# Substitutions in a minibinder against Noca_0318

The target was the nucleoid-associated protein Noca_0318 from Nocardioides sp.

Target sequence: MSQNPFEALGGGGFDMNALLQQAQQMQEQLQSAQERLTETVVDGTVAGGAVTVKVNGVGELVGVEIRAGGFDGSDPDDLSDLGDMIIAAYRDAKAQADALAGEALGPLAGGAEGLPGMPGQLGF

Starting binder sequence: DVIVDFLASQTAAYAALAAESEGGGEEGIASLILALFYSQQLVYVLRERRRRRRRLLRRLRRRRR

This is the structural model for those sequences.
């Protein structure tokens, strides 16, 4: 029978308390990241700024700006073009918002990386 | 929704790792704990999205009177 310190302190090299503390820190960081993303706004633009769509970091549409004088509101072709431009500007803003969210989540995806026997980030 | 997709994929990935470990070894236990953590965070985020949507709908109903 051996009385080495490794048997007494945790013969498997696993620390449940450290893992739970890490999970609590990750919870706080995720909540903070979501709050920051909700408050951060990105602009998607088309036609040199004729249409700007504003999306926040969680993907919500928060504003649309249309340059005055560029569209005739009584012309159905102009209104159709405006709708298409809004969609394109939204897609541009959404891609930026998604990248911002990915950057904010990167540290959280690696949260288990320093623990023995754990793989690093999985997939994201 | 990038946040929801992230939490769901992490939950699924760690749940799969836990299932592959079968004997409850060190990696299996840690994987299970992380799967549970990410699933709890997913539920929290989905509830928060629902609360925000309900607040918006209540605001819009008041203005349409």
């Amino acid at each position: 029978m051996s009385q080495n310190p490794f048997e007494a302190l945790g013969g498997g090299g696993f620390d449940m308390n450290a893992l739970l503390q890490q999970a609590q820190q990750m919870q706080e960081q995720l909540q903070s990241a979501q709050e920051r993303l909700t408050e951060t706004v990105v602009d998607g633009t088309v036609a040199g700024g004729a249409v700007t769509v504003k999306v926040n970091g969680v993907g919500e549409l928060v504003g649309v700006e249309i340059r005055a004088g560029g569209f005739d509101g009584s012309d159905p072709d102009d209104l159709s073009d405006l709708g298409d431009m809004i969609i394109a500007a939204y897609r541009d803003a959404k891609a930026q918002a998604d990248a911002l969210a990915g950057e904010a989540l990167g540290p959280l995806a690696g949260g288990a990386e320093g623990l023995p026997g754990m793989p690093g980030q999985l997939g994201f | 929704d990038v946040i929801v997709d992230f939490l769901a994929s992490q939950t699924a990935a760690y749940a799969a790792l836990a299932a592959e470990s079968e004997g409850g070894g060190e990696e299996g236990i840690a994987s299970l704990i992380l799967a549970l953590f990410y699933s709890q965070q997913l539920v929290y985020v989905l509830r928060e999205r629902r609360r925000r949507r309900r607040r918006l709908l209540r605001r819009l109903r008041r203005r349409r009177r």

All structures and binding outcomes here were computed predictions, with no measurements behind them.

## Asn27, Val29 and Asn38

For the binder with asparagine in place of Glu27 and Tyr38 and valine in place of Ile29, all in helix 2, the predicted verdict was unfavorable. Neither this candidate nor the starting design could be placed reliably on the target, so no contacts explained the difference. The starting design remained the incumbent.

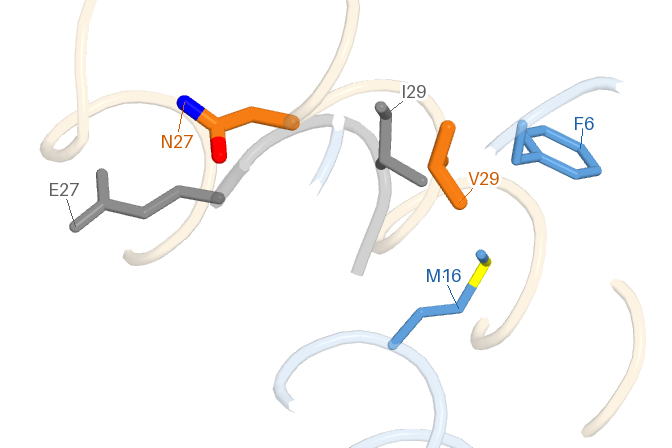
Val29 and Asn27 (orange) near target Phe6 and Met16 (blue), with the old binder (gray side chains) overlaid on the new pose. Dashes in these pictures mark polar contacts in a single prediction; a bond that most other predictions lack is treated as absent in the text.

## Pro26, Val37 and His52

Against the incumbent, proline in place of Glu26, valine in place of Phe37 and histidine in place of Arg52 greatly raised predicted affinity. A credible pose emerged along helix 2: Pro26 rested on target Phe14, Val37 nestled against target Ala23, Met26 and Gln27, and His52 hydrogen-bonded to target Glu60. Compact valine may have fitted where a ring could not, although no substitution was tested alone. All three were carried forward.

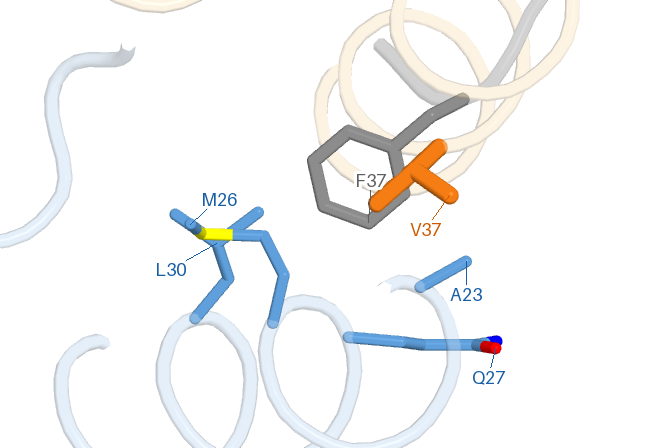
Valine in place of Phe37, with target Ala23, Met26, Gln27 and Leu30.

## Leu3 and Gln48

With leucine in place of Ile3 and glutamine in place of Glu48, modelled affinity probably stayed level. In a shifted pose, Leu3 in helix 1 kept target Val58 and Leu105 but exchanged Leu37 and Ala101 for Gln34, to which binder Gln48 also hydrogen-bonded. Gains and losses may have cancelled, and the incumbent stood.

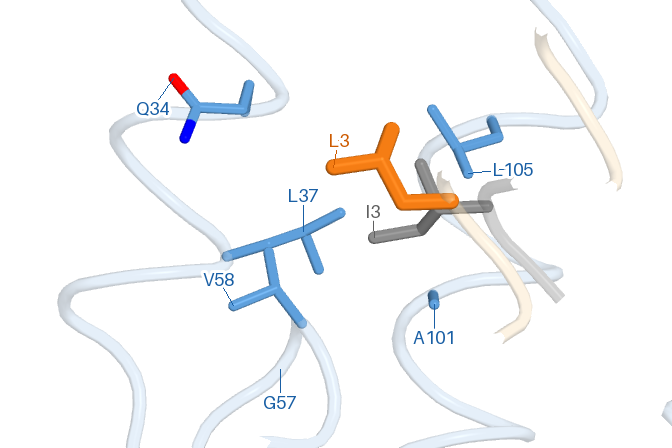
Leucine in place of Ile3, with target Gln34, Leu37, Val58 and Leu105.

## Arg9, Phe38 and Lys44

Arginine in place of Ser9, phenylalanine in place of Tyr38 and lysine in place of Tyr44 read as a probable loss in computed affinity. Lacking a hydroxyl, Phe38 kept target Leu30 but lost hydrogen bonds to the backbone of target Leu108 and Gly110. Lys44 gave up tyrosine's bond to target Gln31, and Arg9 found no steady partner. The candidate was dropped.

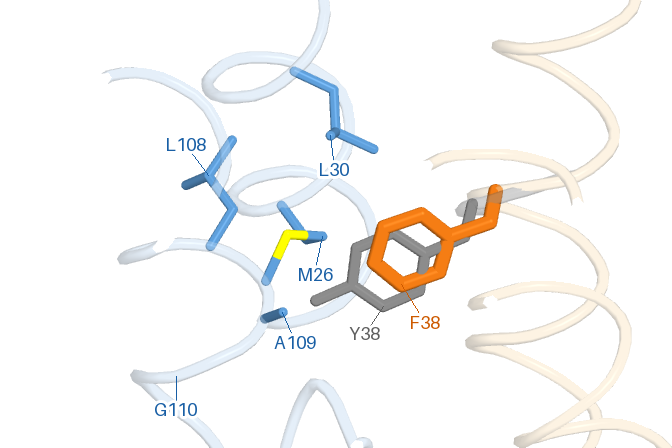
Phenylalanine in place of Tyr38, with target Leu30, Leu108 and Gly110.

## Arg9, Arg13 and Glu49

With arginine in place of Ser9 and Ala13 and glutamate in place of Arg49, binding was expected to hold. Arg13 gained hydrogen bonds to the target backbone at Ala109 and Phe124, while Glu49 forfeited one at target Val58. This apparent trade between the binder's helices left the incumbent unchanged.

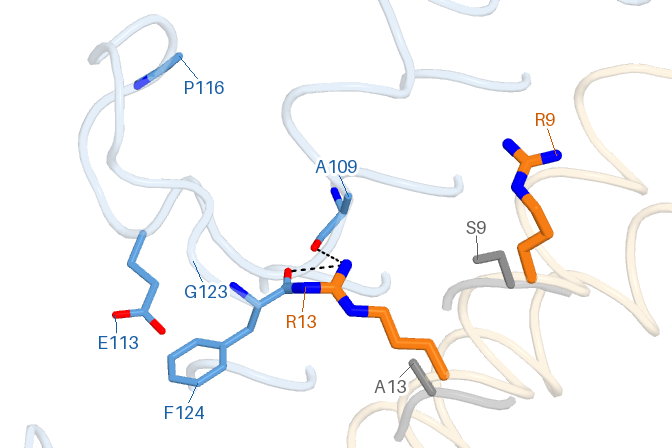
The substituted Arg13 and Arg9, with target Ala109, Glu113 and Phe124.

## Trp27, Met29 and His30

For tryptophan in place of Glu27, methionine in place of Ile29 and histidine in place of Ala30, the predicted verdict was strongly unfavorable. Ile29 had lain against target Phe14 and Ala30 against target Leu19, but now no reliable pose remained. Larger, more polar histidine may have crowded this nonpolar patch, though blame could not be apportioned.

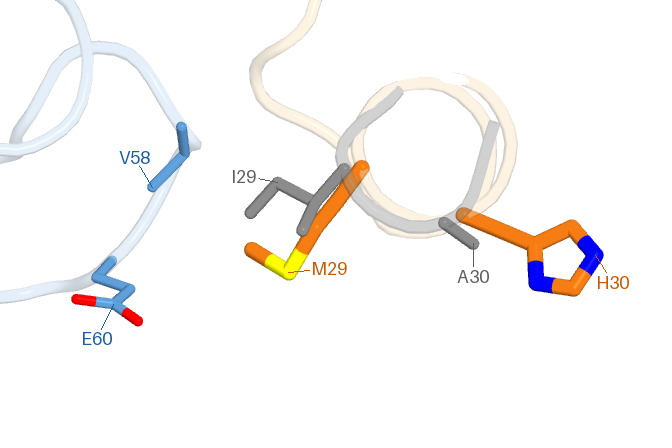
The substituted Met29 and His30 near target Val58 and Glu60, with the old binder overlaid on the new pose.

## Val5, Ile6 and Tyr37

Relative to the incumbent, valine in place of Asp5, isoleucine in place of Phe6 and tyrosine in place of Val37 sharply lowered predicted affinity. Binder Phe6 had covered target Leu105, Leu108 and Ala109, whereas Asp5 only grazed target Phe124. Like the starting design, this candidate had a ring at position 37 and no trustworthy pose, suggesting limited room there.

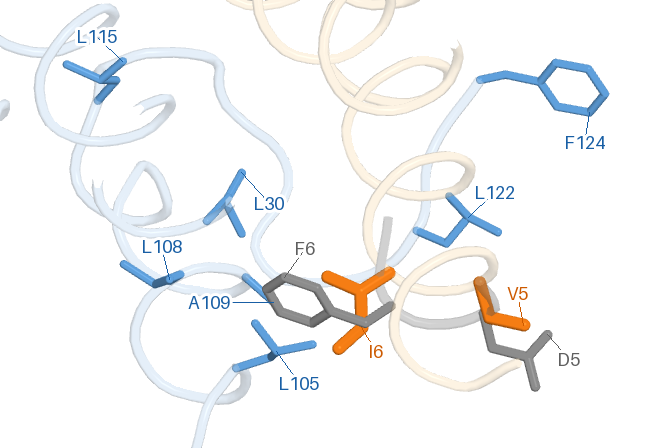
The substituted Ile6 and Val5, with target Leu105, Leu108, Ala109 and Phe124.

## Arg13 and Phe38

With arginine in place of Ala13 and phenylalanine in place of Tyr38, modelled affinity probably sank below the incumbent's. Arg13 formed a salt bridge with target Glu113, but binder positions 38 and 10 both lost their hydrogen bonds to the target backbone around Gly110. The new charge pair apparently did not compensate.

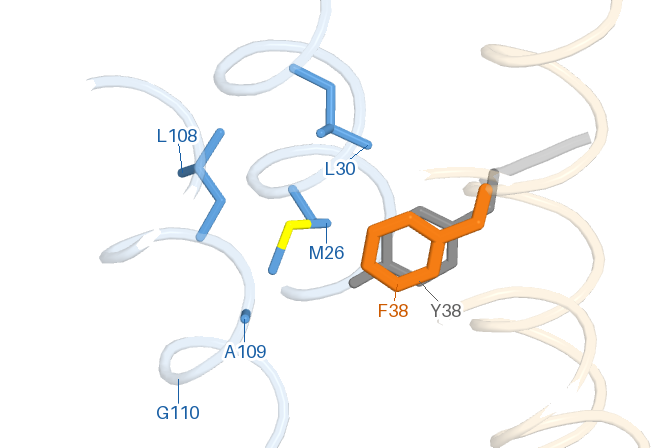
Phenylalanine in place of Tyr38, with target Met26, Leu30, Leu108 and Gly110.

## Ile5 and Phe29

Isoleucine in place of Asp5 and phenylalanine in place of Ile29 probably brought a large loss in computed affinity. The pose became uncertain. A ring may have been too bulky where Ile29 had met target Phe14, but removing the charge at peripheral Asp5 could also have mattered.

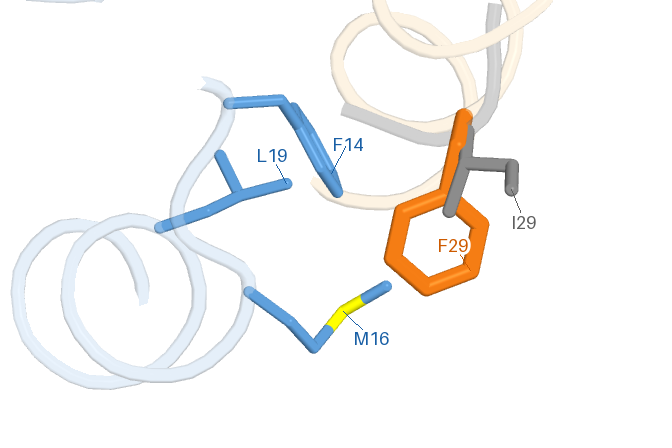
Phenylalanine in place of Ile29, with target Phe14, Met16 and Leu19.

## Arg9 and Asn10

For arginine in place of Ser9 and asparagine in place of Gln10, binding was expected to stay unchanged. The shorter amide still hydrogen-bonded to the backbone of target Gly110, though it left target Ala109, while Arg9 reached target Leu122. Either amide seemed serviceable, and the incumbent was retained.

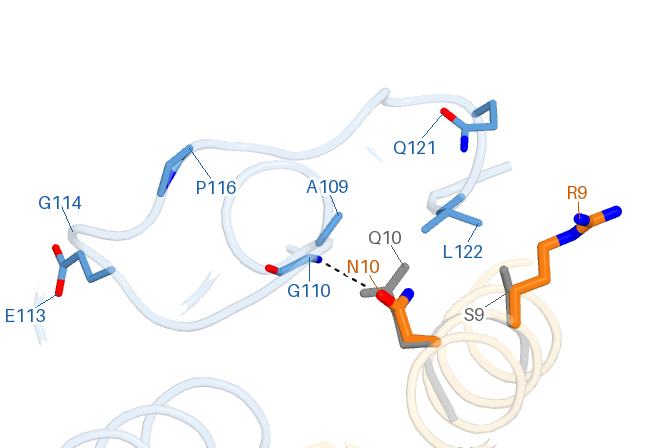
The substituted Asn10 and Arg9, with target Ala109, Gly110 and Leu122.

## Arg48, Tyr49 and Phe52

On arginine in place of Glu48, tyrosine in place of Arg49 and phenylalanine in place of His52, the predicted verdict was neutral. Hydrogen bonds to target Val58 and Glu60 vanished, and Tyr49 met target Met16 in a different pose. The contacts did not explain the tie, and the candidate was not adopted.

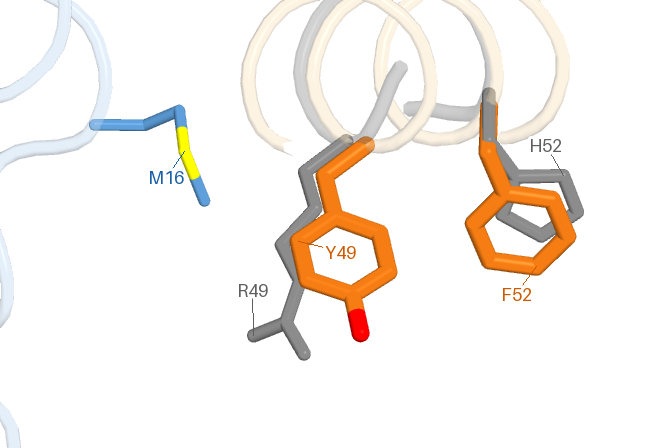
The substituted Phe52 and Tyr49 with target Met16, the old binder overlaid on the new pose.

## Asn10, Ala27, Phe38 and Arg41

Asparagine in place of Gln10, alanine in place of Glu27, phenylalanine in place of Tyr38 and arginine in place of Gln41 lowered predicted affinity far below the incumbent's. Neither Asn10 nor Phe38 bonded to target Gly110, which perhaps released that loop. Arg41 kept target Leu30 and added a hydrogen bond to target Gln34, so the contacts only partly explained so large a fall.

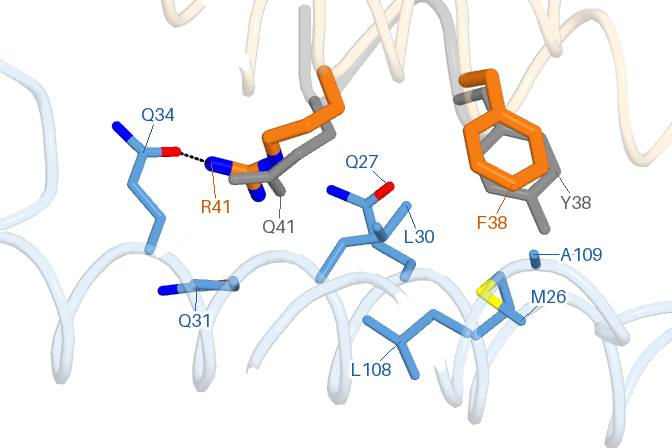
The substituted Phe38 and Arg41, with target Leu30, Gln31 and Gln34.

## Met34 and Phe38

With methionine in place of Leu34 and phenylalanine in place of Tyr38, modelled affinity probably rose above the incumbent's. Leu34 had merely brushed target Phe6, whereas Met34 packed against target Phe6 and Met26. Phe38 again lacked tyrosine's hydrogen bonds but now reached target Met26 as well as Leu30. Since every earlier candidate containing Phe38 had lost ground, flexible methionine plausibly completed a nonpolar cluster that made the hydroxyl dispensable. Both substitutions were carried forward.

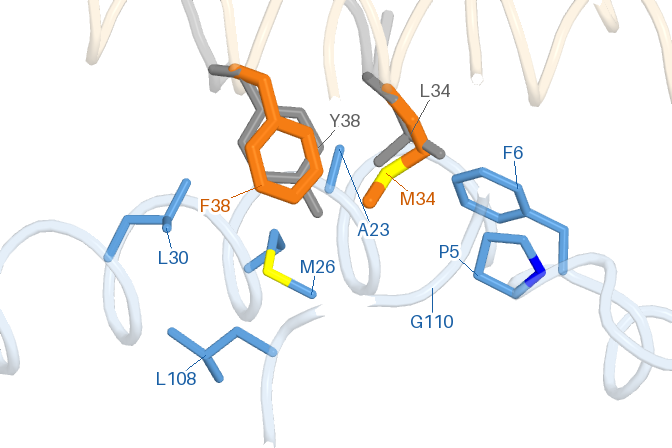
The substituted Phe38 and Met34, with target Phe6, Met26 and Leu30.

## Ser1, Arg9, Val33 and Lys44

Serine in place of Asp1, arginine in place of Ser9, valine in place of Ile33 and lysine in place of Tyr44 read as a probable gain in computed affinity. Val33 preserved the contact with target Leu19, while the other three touched the target little or not at all. Elsewhere, binder Ile3, Gln41 and Val45 all gained contacts with target Gln34, so the benefit may have come indirectly from closer seating. This candidate became the incumbent.

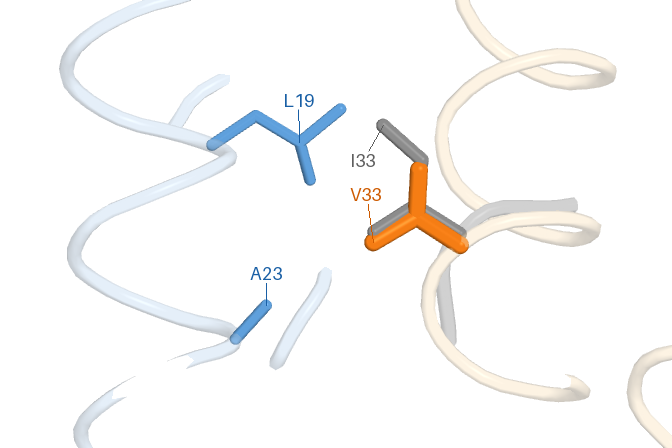
Valine in place of Ile33, with target Leu19 and Ala23.

## Tyr1, Phe2, Leu33 and Asn40

With tyrosine in place of Ser1, phenylalanine in place of Val2, leucine in place of Val33 and asparagine in place of Gln40, binding was expected to fall. Tyr1 bonded to the backbone of target Gly59, Phe2 spread onto target Gly102, Leu105 and Leu115, and Leu33 added target Leu20. However, the pose shifted and binder Phe6 lost target Leu108, suggesting that the extra bulk disturbed existing packing.

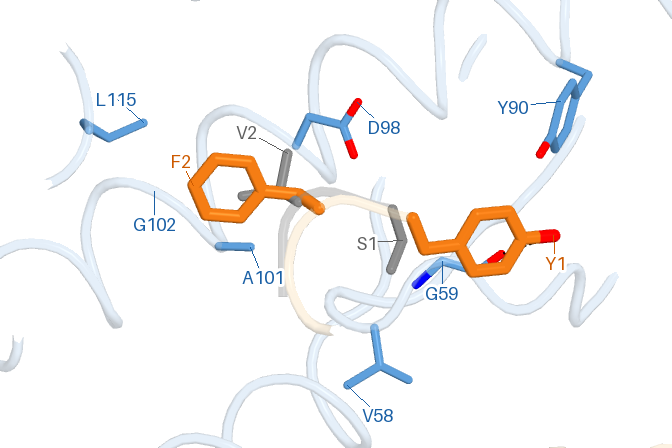
The substituted Phe2 and Tyr1, with target Gly59, Asp98, Ala101 and Leu115.

## Thr9, Tyr17, Thr44 and Tyr52

For threonine in place of Arg9 and Lys44 and tyrosine in place of Leu17 and His52, the predicted verdict was unfavorable. Tyr17 gained target Leu115, Pro116 and Met118, Thr9 bonded to the backbone of target Leu122, and Tyr52 exchanged target Glu60 for the backbone of Leu61. Restraining the target's glycine-rich tail may have carried a cost, but the contacts alone did not explain the loss.

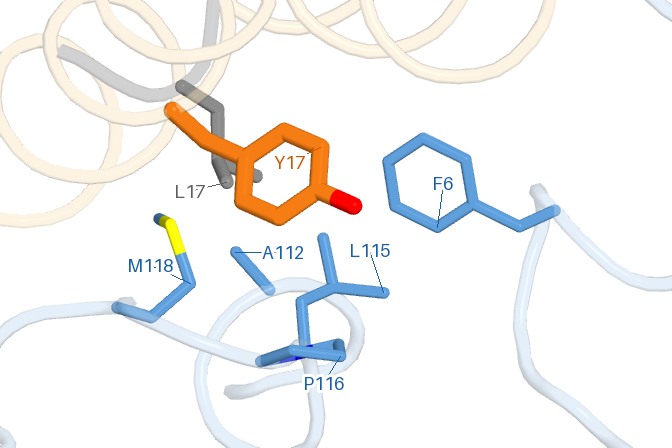
Tyrosine in place of Leu17, with target Leu115, Pro116 and Met118.

## The final design and the target's preferences

The best design combined Ser1, Arg9, Pro26, Val33, Met34, Val37, Phe38, Lys44 and His52, and was predicted to bind far better than the starting design.

Final binder sequence: SVIVDFLARQTAAYAALAAESEGGGPEGIASLVMALVFSQQLVKVLRERRRHRRRLLRRLRRRRR

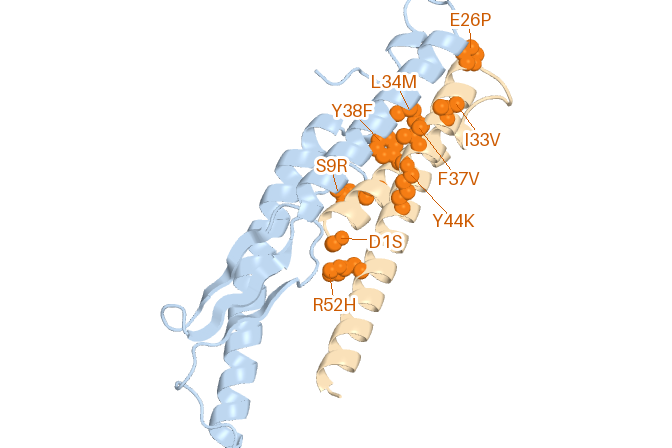
The final complex, with the target pale blue, the binder pale orange and side chains that differ from the start as orange spheres.

The predictions favored a nonpolar face on binder helix 2: Pro26 against target Phe14, small Ala30 and Val33 against target Leu19, and compact Val37 with Met34 and Phe38 around target Met26. On helix 1, they favored aliphatic Val2 and Ile3 and aromatic Phe6 along target Ala101, Leu105 and Leu108. Polar side chains completed the interface, with an amide at position 10 for the backbone of target Gly110, Gln41 for target Gln31 and Gln34, and Arg49 and His52 beside target Glu60.

Although only combinations were tested, the predictions disfavored rings at binder positions 29, 30 and 37, hydrophobic replacements for Asp5, bulky residues at the amino terminus, and phenylalanine at position 38 without Met34. Closely fitting side chains along the target's helices generally fared better than extra contacts with its tail.